# Shaping a helical minibinder for phosphoserine phosphatase 1

The site on phosphoserine phosphatase 1 from Burkholderiaceae poses a mixed chemical problem. Positively charged arginines lie close to hydrophobic side chains and loop backbone, so a binder has to accommodate both charged and nonpolar surface. Every structure and binding outcome here comes from computation, with nothing measured in the laboratory.

Target sequence: MPTTMILIRHGETSWNAIKRIQGFTDIPLNELGLRQAAELGERFARSRAAGSDLSDSLAASLNEADAGGGLDRKPVAAIYVSDLQRARQTAAPVGRALGLVPVPMATLRERNYGCFEGLDPSEIESRYPEQFIEWQSRDPEFGPDNGESPRVFHDRVVAALRGLAARHPDERLVVVAHGGVLDNARRYALSLALGRERDYLLLNASINIVKFTATSAQVIRWADVSHLEGSEARDDTRAVQVDTRVL

Starting binder, 71 residues: DDDDDDDEEEEEEELMEQIARLTRYIIGLLQAIEELEEEGDEDDAGIIAWLLEELIETAEELEAVIEELRR

Co-folded model of the target and the binder:
Amino acid sequence: MPTTMILIRHGETSWNAIKRIQGFTDIPLNELGLRQAAELGERFARSRAAGSDLSDSLAASLNEADAGGGLDRKPVAAIYVSDLQRARQTAAPVGRALGLVPVPMATLRERNYGCFEGLDPSEIESRYPEQFIEWQSRDPEFGPDNGESPRVFHDRVVAALRGLAARHPDERLVVVAHGGVLDNARRYALSLALGRERDYLLLNASINIVKFTATSAQVIRWADVSHLEGSEARDDTRAVQVDTRVL
Amino acid sequence: DDDDDDDEEEEEEELMEQIARLTRYIIGLLQAIEELEEEGDEDDAGIIAWLLEELIETAEELEAVIEELRR
């Protein structure tokens, strides 16, 4: 009955690098993001080639989730992806490595940030000072004009992921999406309040494994970037500390 | 010599498996493009363009793997 989901945040975009709000705005990967996507593809190819060798960390994590062994014994059944191009570009090398064409889903999009899209925080404060205050208060019911509140966004993401789990009992999925989608999956799994300040990372191109049942979810692995030896991962939603041991 | 033959045979099997995977991926891309074109939704133009780019890149990768096998 459970479904194991390999949740991946898309690679870096130029707006991640300068902390501009993207939301539904369809910004493509930058050069680093494309390298991160290629490194993801290579990692899945290596994990397939590792066979039953559980010293491979992805195989070990998947076996912990469902006792099905590595990808040679229990392959990925499908790849789902946000229909925004940064997610699709990230999913493509993984799809080639696994022989699976990613299935686009609009319900896996990042939070709709409405009038905040394209702005950095200082521009938001200048143009929308009252909404900026509400945004900083972490009110779960606040949505920027023409955007989603955290509650509406959370409900959309959880419904999408639970729907996928219902369609894939006892299967493994890759789901390529966005930082907000990963955040909401984790908040659902750990029953975290939507207004609670985040104390975990949402790294570009990270692998995050979550096991879904009909009524619950369990985090198996989080913020795994071991495939990015030639690239750096970034969490543009907070000041990123180089030493992850503090986290 | 027997060890060398086994290693070469294993490498050829890996290349053949990669060819099969890439071929399956190409067929999947063609099917996805066909389904989107039959639906005729103008909002899918960007997705179709992306799938076409993937098709070209995958065909180039397949050619390279076939060339490696022929060596």
């Amino acid at each position: 009955m459970p479904t194991t989901m390999i949740l991946i945040r898309h690679g870096e975009t130029s707006w991640n690098a300068i902390k501009r709000i993207q939301g539904f705005t369809d910004i493509p990967l930058n050069e680093l993001g494309l390298r991160q996507a290629a490194e993801l593809g290579e990692r899945f190819a290596r994990s397939r080639a590792a066979g039953s060798d559980l010293s491979d960390s992805l195989a070990a994590s998947l076996n912990e989730a469902d006792a099905g062994g590595g990808l040679d014994r229990k392959p990925v059944a499908a790849i789902y992806v946000s229909d925004l191009q940064r997610a699709r570009q990230t999913a493509a090398p993984v799809g080639r490595a696994l022989g699976l064409v990613p299935v686009p889903m609009a319900t896996l999009r990042e939070r709709n940030y409405g009038c905040f899209e394209g702005l950095d925080p200082s521009e938001i404060e200048s143009r929308y000072p009252e909404q900026f205050i509400e945004w900083q208060s972490r009110d779960p019911e606040f949505g920027p004009d023409n955007g989603e509140s955290p509650r509406v966004f959370h409900d959309r993401v959880v419904a999408a992921l639970r729907g996928l789990a219902a369609r894939h009992p006892d299967e493994r999925l890759v789901v390529v999406a966005h930082g907000g989608v990963l955040d909401n999956a984790r908040r659902y799994a750990l029953s975290l309040a939507l207004g609670r300040e985040r104390d975990y990372l949402l790294l570009n191109a990270s692998i995050n494994i979550v096991k879904f049942t009909a009524t619950s979810a369990q985090v198996i692995r989080w913020a795994d970037v071991s495939h990015l030896e030639g690239s750096e991962a970034r969490d543009d939603t907070r000041a990123v500390q180089v030493d992850t041991r503090v986290l | 010599d027997d060890d060398d033959d086994d290693d070469e045979e294993e490498e050829e099997e890996e290349l053949m498996e990669q060819i099969a995977r890439l071929t399956r991926y190409i067929i999947g891309l063609l099917q996805a493009i066909e389904e989107l074109e039959e639906e005729g939704d103008e909002d899918d133009a960007g997705i179709i363009a992306w799938l076409l780019e993937e098709l070209i890149e995958t065909a180039e990768e397949l050619e390279a793997v076939i060339e490696e096998l022929r060596r």

In the starting model, the binder's first helix places R21 against target R48 and L98, Y25 across target G95, R96 and G99 to V101, and L29 on target V101. On its second helix, W50 rests on target R88, while E54, E57 and E61 form salt bridges with target R96. Each step mutates the binder and is compared with the best design so far.

## 1. Positions 29 and 61

L to Q at position 29 and E to Q at position 61 together have a strongly negative predicted effect. Binder L29 covered target V101, and E61 paired with target R96. Glutamine makes the first site polar and the second neutral. Either change could matter, but the variant cannot be placed reliably on the target.

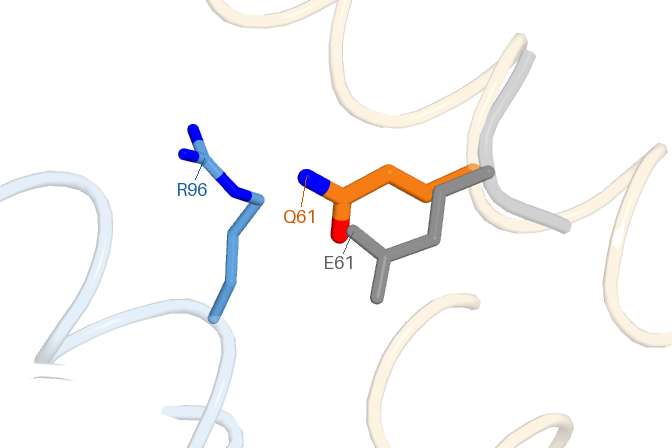
E to Q at position 61 beside target R96, with the old side chain gray, the new one orange and target residues blue. These views use one predicted model apiece and draw its polar contacts as dashes; the text goes by what most predictions agree on, which may be fewer bonds.

## 2. Positions 24, 29 and 54

With R to L at position 24, L to R at position 29 and E to W at position 54, computed binding falls sharply. No dependable pose emerges. Binder R24 only grazed target G99, so likelier causes are the charge introduced beside target V101 and the loss of binder E54, which lay on target A92 and paired with R96.

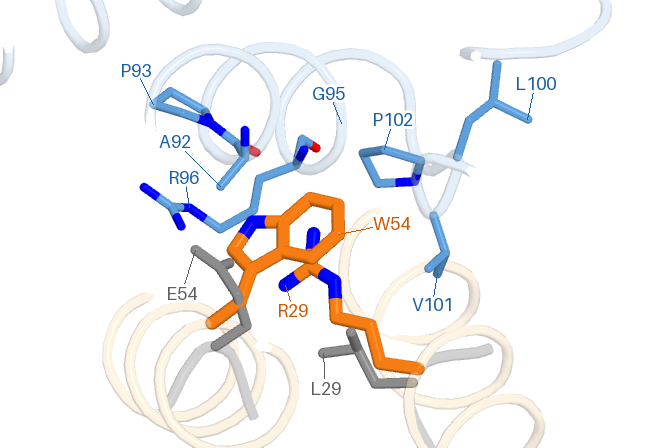
E to W at position 54 and L to R at position 29, overlaid on the earlier pose near target A92, R96 and V101.

## 3. Position 32

A to M at position 32 is predicted to stabilize the complex greatly. Alanine made no lasting contact, whereas methionine reaches target V101 and P104. Its long, flexible, nonpolar side chain probably helps by covering hydrophobic surface that a methyl group cannot reach. This becomes the best design so far.

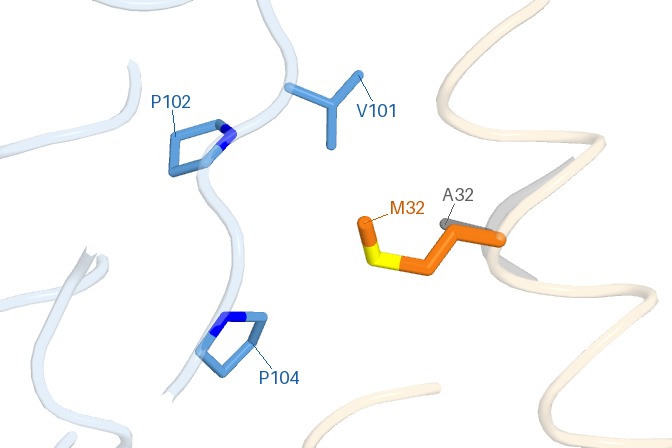
A to M at position 32, with target V101, P102 and P104.

## 4. Positions 46 and 57

G to E at position 46 and E to T at position 57 are expected to help, and both are kept. Glycine hardly met target R88; glutamate forms a salt bridge with it, despite the like charge of target D26 nearby. Position 57 only brushes target R96 both before and after. Binder I47 also settles on target R88, and binder R21 on target L98. The salt bridge is a plausible cause, though neither mutation is tested alone.

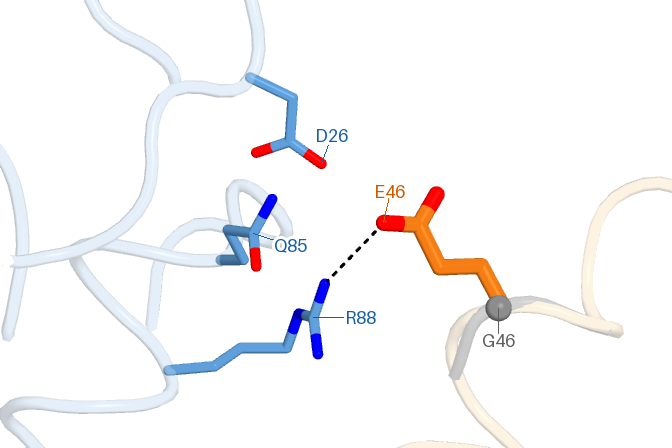
G to E at position 46, with target D26, Q85 and R88.

## 5. Positions 22, 25 and 47

L to W at position 22, Y to Q at position 25 and I to A at position 47 are predicted to destabilize the complex severely, leaving its arrangement uncertain. Binder Y25 spread across target G95, R96 and G99 to P102, while binder I47 lay against target R88 and P104. Both replacements offer less nonpolar surface. Tryptophan may also crowd the spot where binder L22 skimmed target R96.

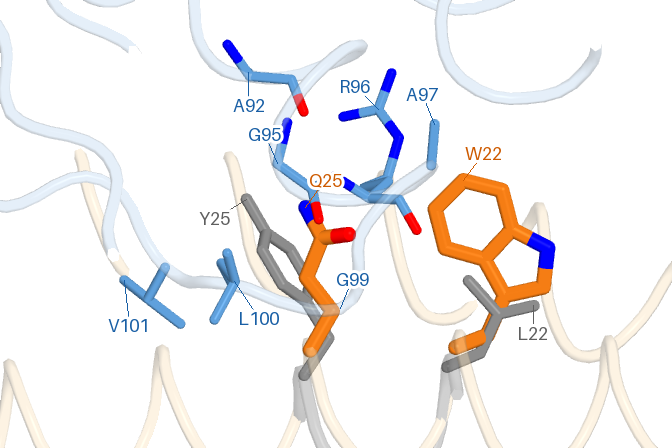
Y to Q at position 25 and L to W at position 22, overlaid on the earlier pose near target G95, R96 and V101.

## 6. Position 47

Computed binding goes down with I to K at position 47. Isoleucine nestled against target R88 and P104; lysine keeps only a glancing contact with R88, and binder E46 loses its salt bridge to that arginine. A positive charge here probably both repels R88 and weakens the nonpolar packing.

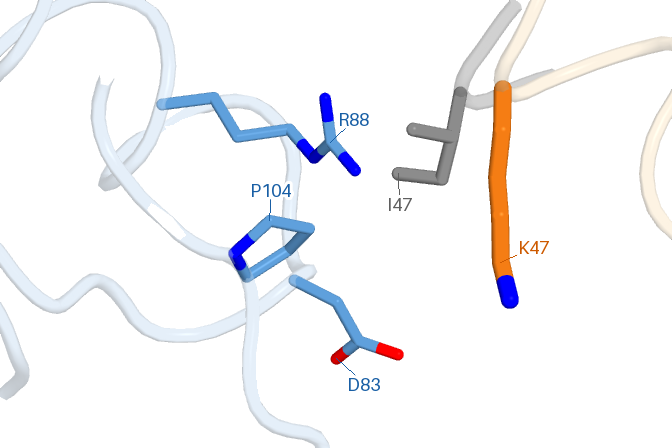
I to K at position 47, with target D83, R88 and P104.

## 7. Positions 54, 57 and 58

E to V at position 54, T to Y at position 57 and T to W at position 58 are expected to hurt badly. All three binder positions bordered target R96: E54 paired with it, T57 brushed it and T58 leaned on it. Removing a countercharge while adding bulky rings may crowd the arginine, although there is no trustworthy pose to check.

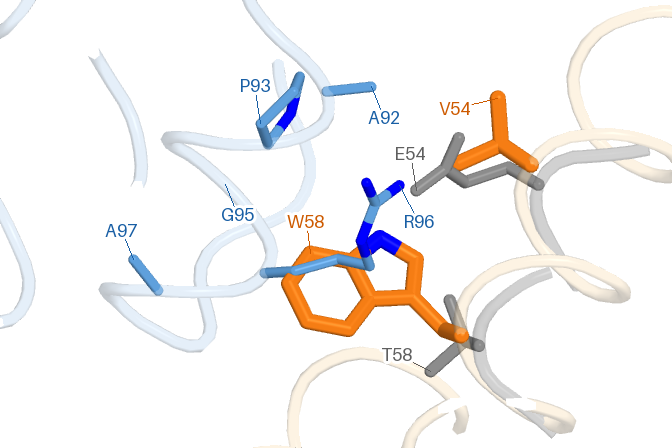
T to W at position 58 and E to V at position 54, overlaid on the earlier pose near target A92 and R96.

## 8. Position 11

E to R at position 11 leaves computed binding essentially unchanged. Neither side chain contacts the target consistently, which probably explains why reversing the charge matters so little. The mutation is not kept.

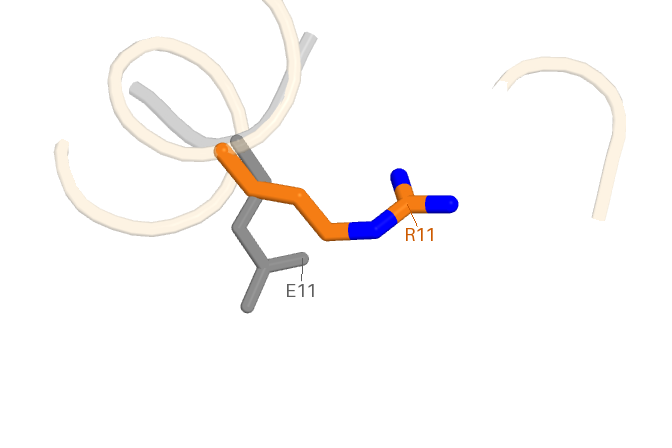
E to R at position 11, with no target residue close enough to draw.

## 9. Positions 29, 46 and 54

For L to K at position 29, E to Q at position 46 and E to L at position 54, the predicted effect is strongly negative. The variant has no reliable placement. It puts a charge where leucine met target V101 and removes the acids that paired with target R88 and R96, so the individual costs cannot be separated.

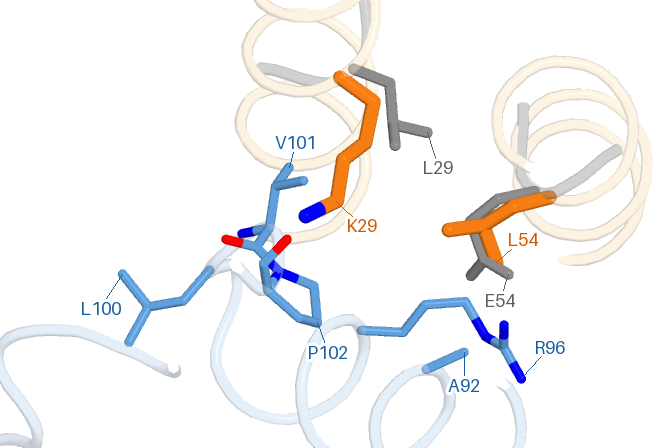
L to K at position 29 and E to L at position 54, overlaid on the earlier pose near target R96 and V101.

## 10. Positions 21 and 51

R to E at position 21 and L to R at position 51 send computed binding far down, with no credible pose. Binder R21 lay against target R48 and L98 and hydrogen-bonded to the backbone of A97. Glutamate might complement R48, but cannot donate that bond. Arginine at position 51, where leucine grazed target V101, may instead disturb packing between the binder's helices.

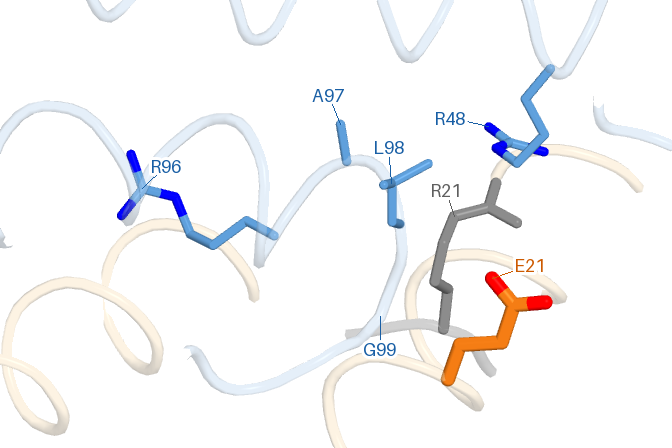
R to E at position 21, overlaid on the earlier pose near target R48, A97 and L98.

## 11. Positions 14, 29 and 31

E to L at position 14, L to A at position 29 and Q to R at position 31 have a positive predicted effect, and all are carried forward. Binder L14 gains a light touch on target A49, A29 retains only a light touch on target V101, and position 31 still has no steady contact. Elsewhere, binder L22 now presses on target R96 and binder W50 on target P102. The smaller residue at 29 may let the helices settle closer, but no mutation is isolated.

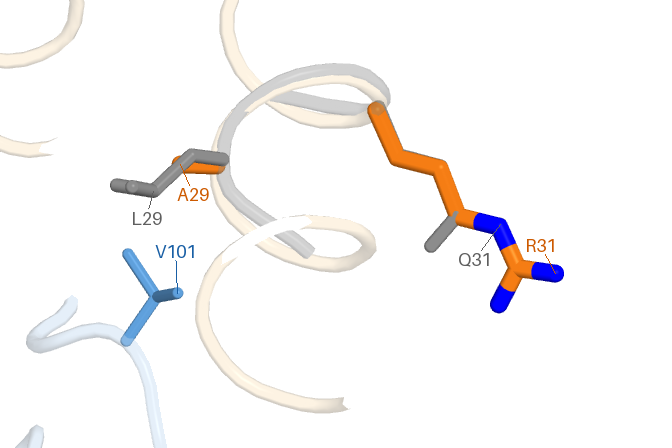
L to A at position 29 and Q to R at position 31, with target V101.

## 12. Position 29

A to D at position 29 is predicted to destabilize the complex drastically, and the pose becomes uncertain. Alanine sat at the edge of target V101. Aspartate would probably shed water there without gaining a charged partner. This reading also fits the earlier variants with Q, R or K here, although they carried other mutations.

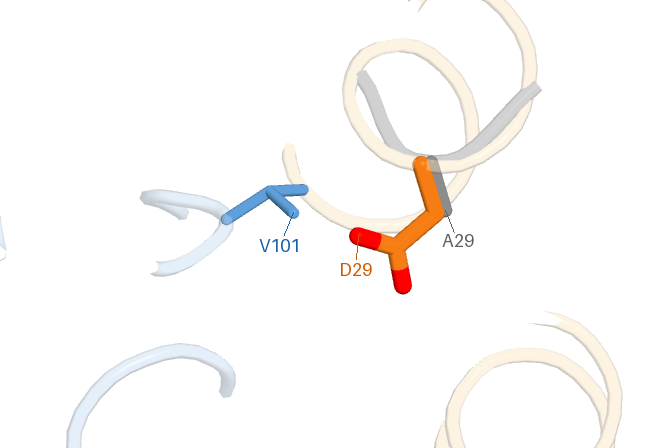
A to D at position 29, overlaid on the earlier pose beside target V101.

## 13. Positions 16, 28 and 68

Combining M to R at position 16, G to Q at position 28 and E to D at position 68 is expected to hurt greatly. No convincing complex is modelled. Binder G28 just reached target V101, and the other two positions had no stable target contact, so the contacts do not explain a loss this large.

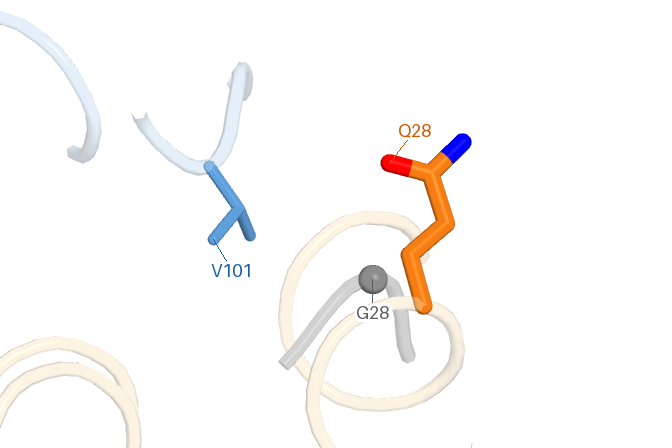
G to Q at position 28, overlaid on the earlier pose beside target V101.

## 14. Positions 23 and 28

Computed binding holds about level with T to I at position 23 and G to Q at position 28, and neither is kept. Position 23 stays out of contact. Binder Q28 lies on target V101 and hydrogen-bonds to the backbone of G99 and V101, but binder M32 loses target P104, perhaps cancelling the gain. Since Q28 can fit, the loss in step 13 more likely involves its companion mutations.

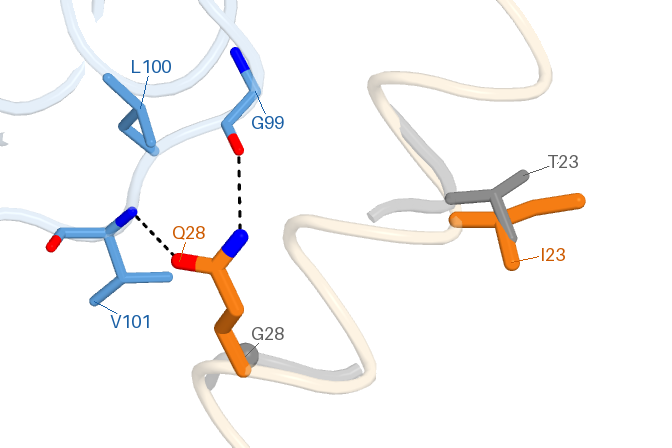
G to Q at position 28 and T to I at position 23, with target G99, L100 and V101.

## 15. Positions 14, 21 and 46

L to S at position 14, R to L at position 21 and E to K at position 46 have a roughly neutral predicted effect and are not kept. Position 14 loses its faint contact with target A49. Binder L21 gives up the backbone bond to target A97 but rests on R48, L98 and G99 without a like-charge conflict, and binder E17 now pairs with target R48. Position 46 switches its salt bridge from target R88 to D26. These exchanges appear to balance.

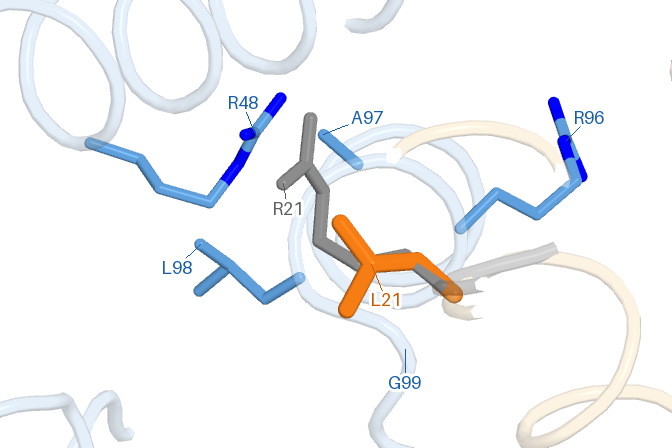
R to L at position 21, with target R48, A97, L98 and G99.

## What this target wants

The best design overall comes from step 11 and includes the mutations from steps 3 and 4. Its modelled interface is confident, and its predicted binding is far better than that of the starting binder.

Final sequence: DDDDDDDEEEEEELLMEQIARLTRYIIGALRMIEELEEEGDEDDAEIIAWLLEELITTAEELEAVIEELRR

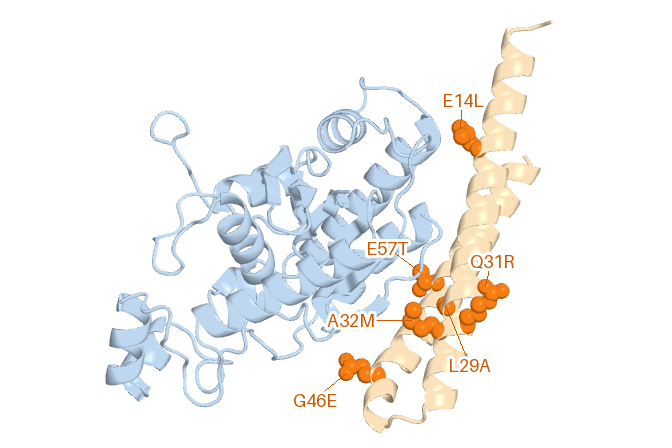
The final complex, with the target pale blue, the binder pale orange and side chains that differ from the start as orange spheres.

The predictions favor nonpolar coverage of target V101 to P104. The clearest evidence is for a long hydrophobic side chain at binder position 32 and for isoleucine over lysine at 47, beside target R88. Binder Y25 and W50 supply broad aromatic contacts, though neither is tested alone. Position 29 takes alanine or leucine; avoid charged residues there, and probably polar ones too.

Around target R96, the models favor keeping binder E54 and E61 as countercharges, with L22 and T58 packed alongside. Avoid stripping those acids or adding large rings nearby, bearing in mind that this evidence comes from combined mutations. The edges appear more forgiving: with accompanying changes, binder position 21 accepts arginine or leucine against target L98, and position 46 accepts either charge, pairing with target R88 or D26.